Working through an antibody Fv design against Haemophilus influenzae CGSHiGG_01960

The target is CGSHiGG_01960, a UPF0102 family protein from Haemophilus influenzae. The site combines a helical stretch in the middle of the chain with nearby strands, loops and the C-terminal tail. All structures and effects described here come from computation, and none from experiment.

Target sequence: MFSLKRQQGASFEHQARLFLESKGLTFIAANQNFKCGELDLIMNDKETIVFVEVRQRSHSAYGSAIESVDWRKQQKWLDAANLWLAKQNMSLEDANCRFDLIAFGKTPQDIQWIPNFLD

Starting Fv: VH: EVQLVESGGGLVQPGGSLRLSCAASGFTSSSRISHWVRQAPGKGLEWVGAINMRIGITNYADSVKGRFTISADTSKNTAYLQMNSLRAEDTAVYYCARPVGRRYIFVMGYWGQGTLVTVSS VL: DIQMTQSPSSLSASVGDRVTITCRASQVIYSYLAWYQQKPGKAPKLLIYAASTLQSGVPSRFSGSGSGTDFTLTISSLQPEDFATYYCQQWDDYPLTFGQGTKVEIK

Structure prediction before any mutation:
């Protein structure tokens, strides 16, 4: 049960990467883990670093994957992004970066891409 | 110049409704979350709720859940607080607030001047 | 809900005094704490965020310390413009909550 849902999340993360590559973005990194939080997917859109959160609706829930976004998790996500940027000698305040959401419905073909989710 | 301007406050009877507006100008990408905070006369600060203006997700304090609704019009860079079934304890100055930067979205760096709501018979 | 308890509720002090205000959270909030200053008839003003980071434009006589559950705002040498009410606020979990306030008055 628990590992199967985690395996599905990893599959949607790979599908999100492929989808964004088909839109012209290039891959930088995935699964960057910090004590404060984690970054699912990091892409490059020309000169812009794109932090991508990948979401999936649970099999027992109605709502869109967007409604599963936890406000508490957003702050931890921003903290993790700032730490990753610090390794690049940048910060959230001065980096050319953005935050995108990719939400999957029941299948990988049911994709919603929300660019600049936090902008 | 960053500005937040609340409007729509006034006198209303218990059980009544009122809609507050918070018009924002001068903000960059760091202003997606809009907060409402209130302060009853002579009392401390109380967070009312917030909205992610980009996607419309809201969160509320228990004291206002089911009675208040936060919404936004991103084309006008304006957040709204619809207050229904008003009670005497809802009497307060209502502030809107926004984050300063991109990282600390729950830290209220910019505040409007406040608008007074009085709920009295 | 995370309750934020400030001490003292009020204090009287003279210009030049060192003032210390404490804030205690009912559970661990790590460093997710901010301090605000409010003068009568005015909106609150952000002083410190992330427990110890001074907001731009805030005088260096203000400082914050602490982590976990116990936090302190210090004014190293009180000035006439510092007579105000001070609030702590946590953002570790919903709902966002403020302390009850500490009023700093002239002695």
């Amino acid at each position: 049960m628990f590992s199967l849902k985690r395996q599905q999340g990893a599959s949607f993360e790979h599908q999100a990467r492929l989808f964004l590559e088909s839109k012209g973005l290039t891959f930088i990194a995935a699964n960057q883990n910090f004590k404060c939080g984690e970054l699912d997917l990091i892409m490059n859109d020309k000169e812009t670093i794109v932090f991508v959160e990948v979401r999936q609706r649970s099999h027992s829930a109605y709502g869109s994957a967007i409604e599963s976004v936890d406000w508490r998790k957003q702050q931890k996500w921003l903290d993790a992004a700032n730490l990753w940027l610090a390794k690049q000698n940048m910060s959230l305040e001065d980096a050319n970066c953005r935050f995108d959401l990719i939400a999957f419905g029941k299948t990988p073909q049911d994709i919603q891409w929300i660019p600049n989710f936090l902008d | 110049e960053v500005q937040l301007v609340e409007s729509g406050g006034g006198l209303v009877q218990p059980g009544g409704s009122l809609r507050l507006s918070c018009a924002a100008s001068g903000f960059t990408s760091s202003s997606r979350i809009s907060h409402w905070v209130r302060q009853a006369p002579g009392k401390g600060l109380e967070w009312v709720g917030a909205i992610n203006m980009r996607i419309g997700i809201t969160n509320y304090a228990d004291s206002v859940k089911g009675r208040f609704t936060i919404s936004a019009d991103t084309s006008k860079n304006t957040a709204y607080l619809q207050m229904n079934s008003l009670r005497a304890e809802d009497t307060a100055v209502y502030y809107c607030a926004r984050p300063v930067g991109r990282r600390y979205i729950f830290v209220m760096g910019y505040w409007g001047q406040g608008t007074l709501v009085t709920v009295s018979s | 809900d995370i309750q934020m308890t400030q001490s003292p509720s009020s204090l009287s002090a003279s210009v030049g005094d060192r003032v210390t205000i404490t804030c205690r959270a009912s559970q661990v909030i790590y460093s997710y704490l901010a301090w605000y200053q409010q003068k009568p008839g005015k909106a609150p003003k952000l002083l410190i965020y992330a427990a110890s980071t001074l907001q731009s434009g805030v005088p260096s006589r203000f400082s914050g310390s602490g982590s976990g559950t116990d936090f302190t705002l210090t004014i190293s040498s009180l000035q006439p413009e510092d007579f105000a009410t001070y609030y702590c606020q946590q953002w570790d979990d919903y709902p966002l909550t403020f302390g009850q306030g500490t009023k700093v008055e002239i002695k």

HC and LC mark the binder's heavy and light chains, and residues without a chain label belong to the target. Numbering runs sequentially along each chain. The helical part of the site spans I66 to N82, L92 and C97 lie beyond it, and the tail runs from I114 to D119. Each variant makes one replacement in the best design so far, which at first is the starting Fv.

The first variant is HC R102W, in CDR-H3. The arginine forms a salt bridge with D119, hydrogen bonds to the backbone of L92 and C97, and rests against C97. In this variant, predicted recognition of the target is poorer than in the starting design, so the arginine stays. The model cannot place the complex with confidence, leaving no new contacts to read. Tryptophan has no charge and only one side-chain hydrogen bond donor, so it probably cannot serve an acid and backbone carbonyls at once.

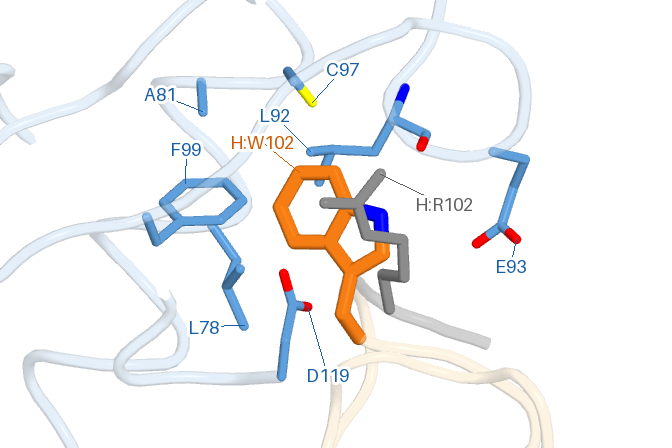
HC R102W laid onto the earlier pose near L92, C97 and D119, with the old side chain in gray, the new one in orange and target residues in blue. Dashes in these pictures mark polar contacts in a single prediction; the text goes by what most predictions agree on, which may be fewer bonds.

Next is HC N52M, in CDR-H2, where the asparagine only grazes W71, Q74, F117 and L118. When this replacement is modeled, the complex is greatly destabilized, and it is dropped. No reliable binding geometry emerges. Light contact evidently need not mean spare room: a longer side chain may simply not fit between the target's helix and tail.

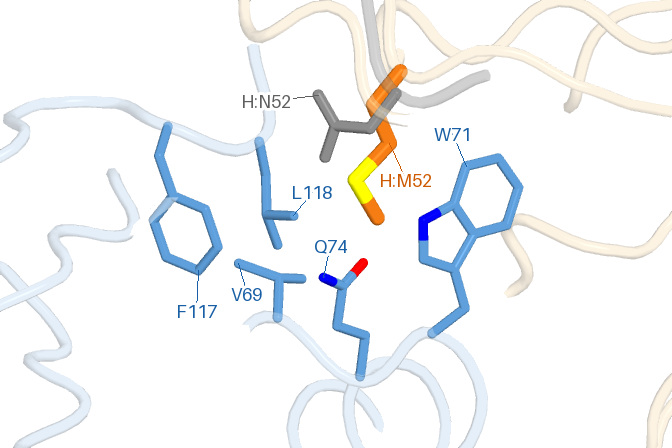
HC N52M with target residues V69, W71, Q74, F117 and L118.

HC R32Y changes a CDR-H1 arginine that lies against D119 and hydrogen bonds to its backbone. The variant is predicted to engage the target far less strongly than the starting design and is set aside. Its placement is again uncertain. D119 ends the sequence with a negative charge, which likely suits a flexible, positive arginine much better than a rigid, neutral ring.

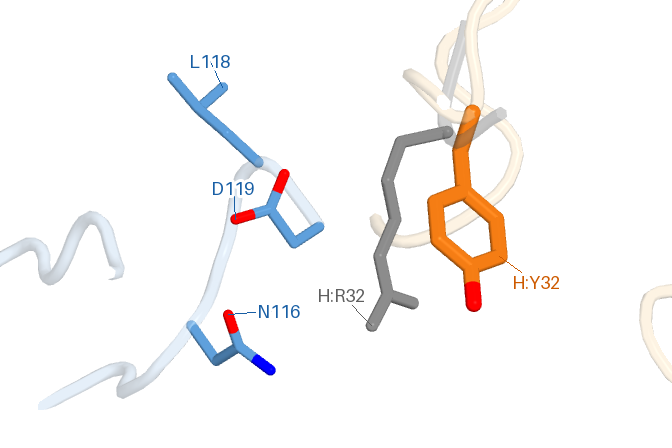
HC R32Y with target residues N116, L118 and D119.

HC M108F replaces a CDR-H3 methionine that has no lasting contact with the target. Per the model, it enhances recognition, and this becomes the best design so far. The phenylalanine does not reach the target either, but HC N59 now packs against W71 and LC D93 against R72. The effect looks indirect, perhaps because a larger residue at the base of CDR-H3 adjusts how the loops and the two chains sit together.

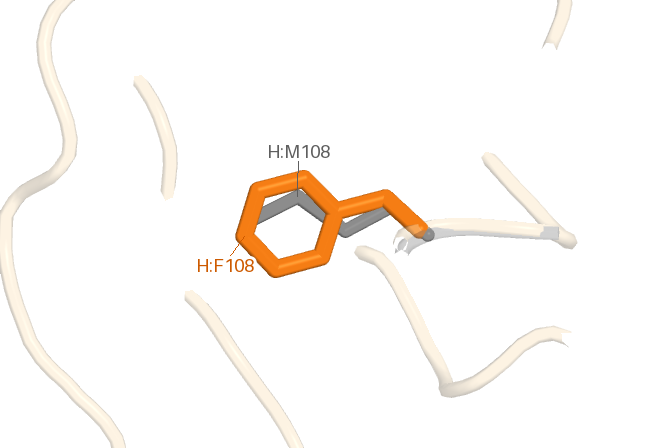
HC M108F, with no target residue close enough to be drawn.

HC I105H alters a CDR-H3 isoleucine whose side chain lies on Q74 and L78 while its backbone hydrogen bonds to Q75. In this variant, predicted recognition is much poorer than in the best design so far, and the isoleucine is retained. The model finds no arrangement it can trust. A flat, polar imidazole is probably a poor stand-in for a branched hydrocarbon nestled against a leucine on the helix.

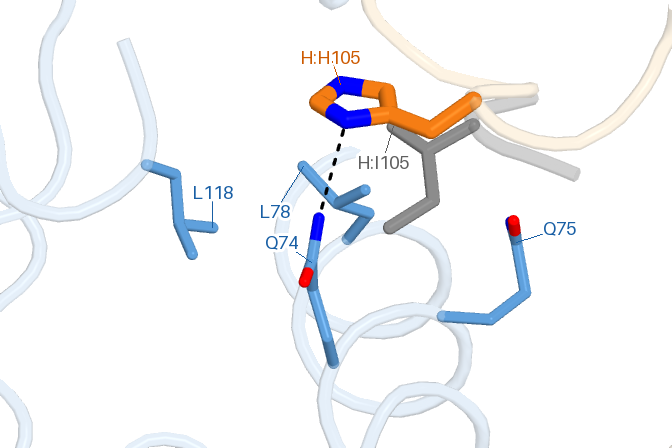
HC I105H with target residues Q74, Q75, L78 and L118.

HC S31T adds a methyl group to a CDR-H1 serine that just brushes L118 and D119. When it is modeled, the complex is essentially unaffected, so the serine stays. The threonine makes no consistent contact. Its neighbor HC R32 gains packing on L118, while LC D92 loses a salt bridge with K76. This position appears too peripheral for so small a change to matter.

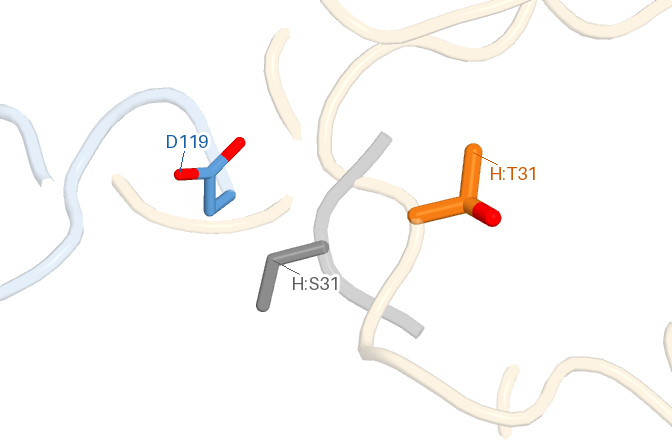
HC S31T with target residue D119.

HC Y104W enlarges a CDR-H3 aromatic that sits only glancingly against Q75. The variant is expected to engage the target less strongly than the best design so far and is not kept. The tryptophan does pack on Q75, so the contacts do not explain the loss. The larger ring might disturb the shape of the loop, but that is a guess.

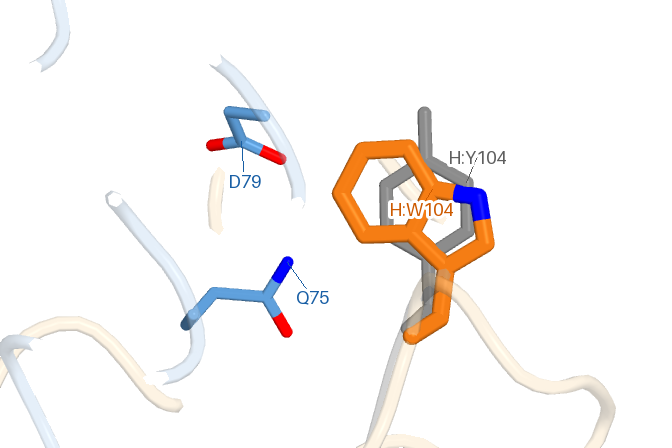
HC Y104W with target residues Q75 and D79.

HC G101S puts a side chain on a CDR-H3 glycine that makes no sustained target contact. Per the model, it improves recognition, and it joins HC M108F in the best design so far. The serine also stays clear of the target. HC R32 gains packing on L118, and HC R102 loses its packing on C97, an exchange that does little to explain the gain. Since serine allows fewer backbone conformations than glycine, it may steady the loop just ahead of the contacting arginines.

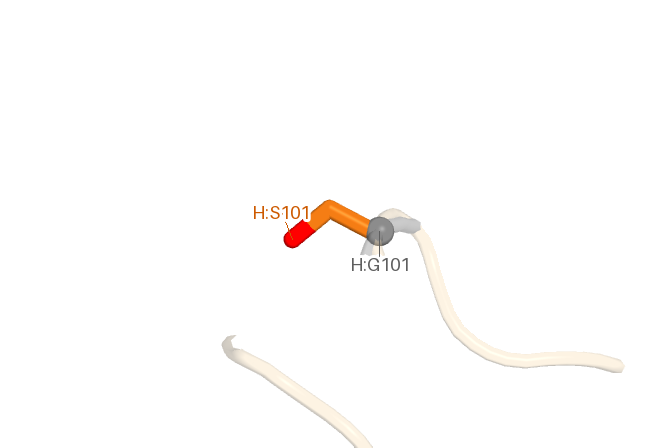
HC G101S, with no target residue near enough to be shown.

On the other chain, LC Y32K replaces a CDR-L1 tyrosine that packs on K76 and hydrogen bonds to D79. In this variant, predicted recognition is about equal to that of the best design so far, and the tyrosine remains. The lysine holds no steady contact, not even a salt bridge with D79. The tyrosine's interactions therefore seem to contribute little, possibly because HC R103 already pairs with that acid.

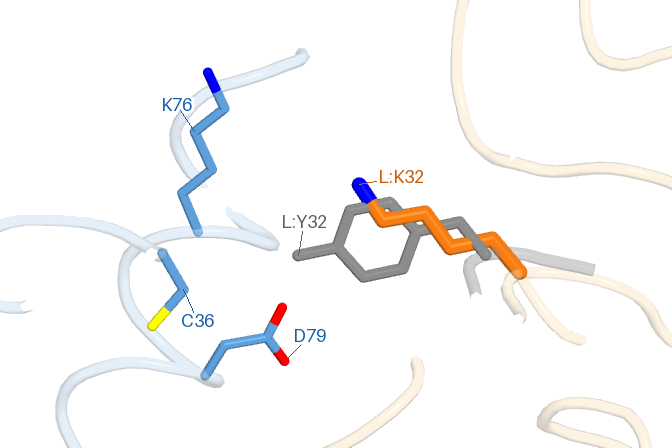
LC Y32K with target residues C36, K76 and D79.

LC Y94F removes the hydroxyl from a CDR-L3 tyrosine lying against W71 and R72. When it is modeled, the complex is stabilized, and the replacement is carried forward with the two HC changes. The phenylalanine keeps the same packing. Elsewhere, HC N52 gains a hydrogen bond to Q74, HC I55 packs on V69, and LC D92 forms a salt bridge with R72. The ring seems to be the useful part, and shedding a hydroxyl that has no target partner may let the surrounding loops settle closer.

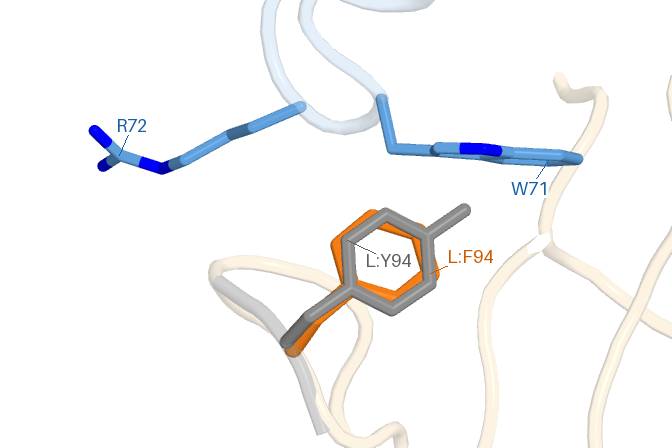
LC Y94F with target residues W71 and R72.

HC I105R returns to the isoleucine, which now packs on Q74, Q75 and L78 and keeps its backbone hydrogen bond to Q75. The variant is predicted to engage the target far less strongly than the best design so far and is discarded. The arginine hydrogen bonds to Q74 and still touches L78, but the Q75 contacts disappear. HC R32 lets go of N116 and L118, and HC N52 of W71, although HC R54 gains packing on D119 and HC R102 on C97. Taken with the histidine result, this suggests a spot that needs a compact, nonpolar side chain.

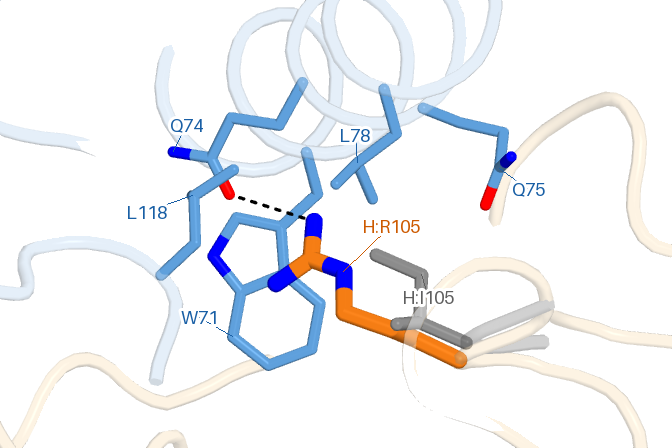
HC I105R with target residues W71, Q74, Q75, L78 and L118.

HC S30T changes a CDR-H1 serine that is only just in touch with D119. Per the model, it probably leaves recognition intact, and the best design so far is unchanged. The threonine skims D119 in the same way. As at HC position 31, an extra methyl on the rim seems to find nothing to grip or collide with.

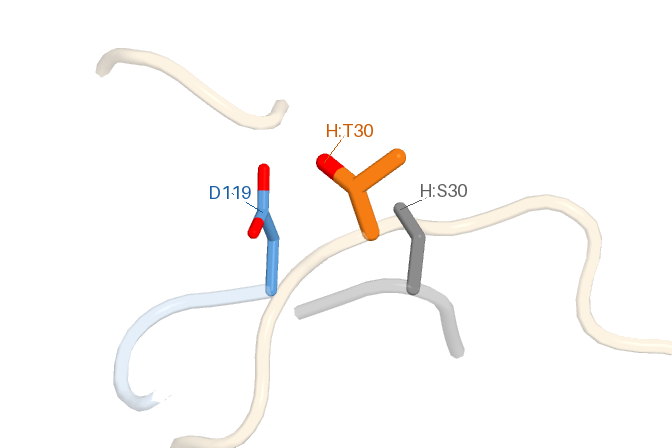
HC S30T with target residue D119.

HC N52K revisits the asparagine, which by now packs on W71 and hydrogen bonds to Q74 and the backbone of F117. In this variant, predicted recognition is poorer than in the best design so far, so the asparagine stays. Lysine preserves the W71 and Q74 contacts but loses the bond to F117. Contacts along the tail shift too: HC R54 leaves I114 for N116 and D119, and HC R32 loses N116 and L118. Both lysine and methionine are longer than asparagine and lack its amide, so a short polar group linking helix and tail is likely what fits.

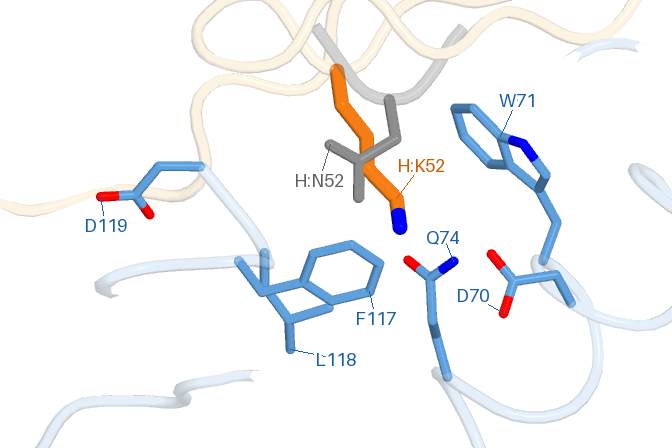
HC N52K with target residues W71, Q74, F117, L118 and D119.

HC F106Y adds a hydroxyl to a CDR-H3 phenylalanine resting on W71 and Q75. When it is modeled, the stability of the complex is about the same, and it is not adopted. The tyrosine keeps that packing and adds hydrogen bonds to Q74 and the W71 backbone, while HC N52 loses its packing on W71. New hydrogen bonds often only repay the cost of stripping water from their partners, which may be the case here.

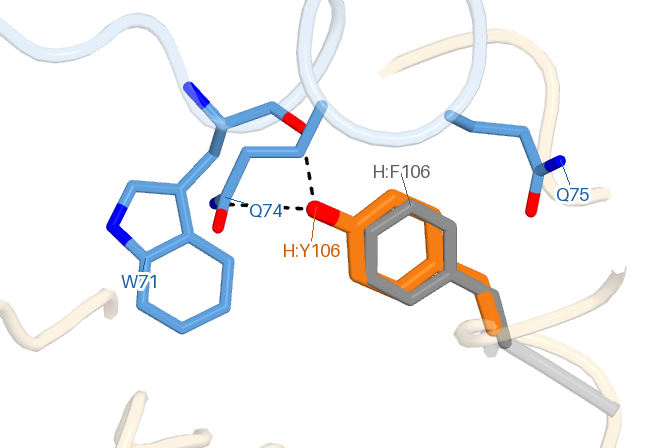
HC F106Y with target residues W71, Q74 and Q75.

HC T58K replaces a CDR-H2 threonine that hydrogen bonds to W71 through its own backbone. The variant is predicted to engage the target about as strongly as the best design so far, and the threonine is left in place. The lysine makes the same bond. Because the main chain does the work, the side chain presumably matters little.

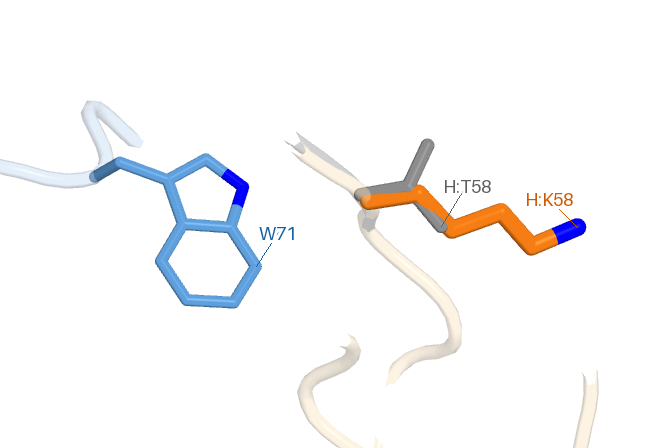
HC T58K with target residue W71.

HC R54Y swaps out a CDR-H2 arginine that lies across I114 and F117 and hydrogen bonds to the P115 backbone. Per the model, it impairs recognition, and it is not carried forward. Tyrosine still packs on both hydrophobic residues, but the hydrogen bond is gone. Arginine probably suits this spot because its long stem covers nonpolar surface while its tip reaches a carbonyl.

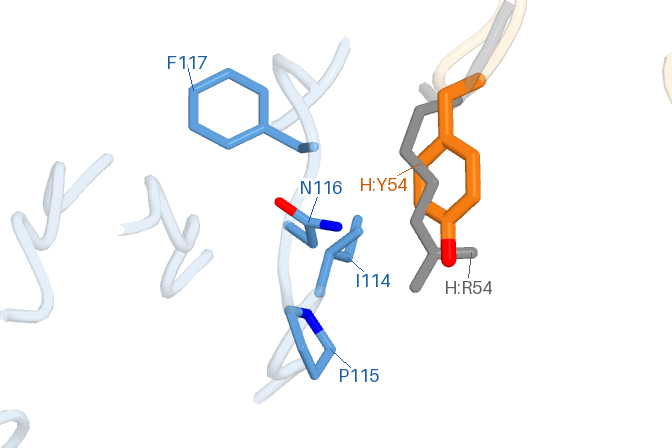
HC R54Y with target residues I114, P115, N116 and F117.

The best design overall carries HC G101S, HC M108F and LC Y94F. It is predicted to bind far better than the starting Fv, and its interface is modeled with confidence.

Final Fv: VH: EVQLVESGGGLVQPGGSLRLSCAASGFTSSSRISHWVRQAPGKGLEWVGAINMRIGITNYADSVKGRFTISADTSKNTAYLQMNSLRAEDTAVYYCARPVSRRYIFVFGYWGQGTLVTVSS VL: DIQMTQSPSSLSASVGDRVTITCRASQVIYSYLAWYQQKPGKAPKLLIYAASTLQSGVPSRFSGSGSGTDFTLTISSLQPEDFATYYCQQWDDFPLTFGQGTKVEIK

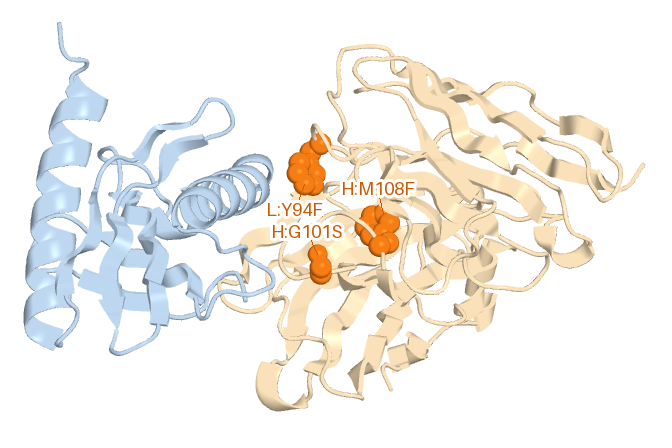
The whole final complex, with the target in pale blue, the binder in pale orange and side chains that differ from the start as orange spheres.

For this target, the predictions favor a largely nonpolar cradle around W71, built from HC I33, A50, I57 and F106 together with LC F94, where phenylalanine does better than tyrosine. They favor a compact hydrophobe at HC 105 against Q74, Q75 and L78, and a short amide at HC 52 between helix and tail. Arginines are preferred at HC 32, 54 and 102, where they reach exposed target backbone and the acidic end at D119. The modeled interface also pairs HC R103 with D79, puts LC D92 and D93 on R72, and lays HC I55 over I66, V69, I114 and F117, though none of those positions is varied here.

Away from direct contact, the predictions favor serine at HC 101 and phenylalanine at HC 108, while HC 30, 31, 58 and 106 and LC 32 tolerate the replacements tried without benefit. They argue against aromatics in place of the three tested arginines, long side chains at HC 52, polar or charged ones at HC 105, and tryptophan at HC 104, even when such a replacement adds a contact.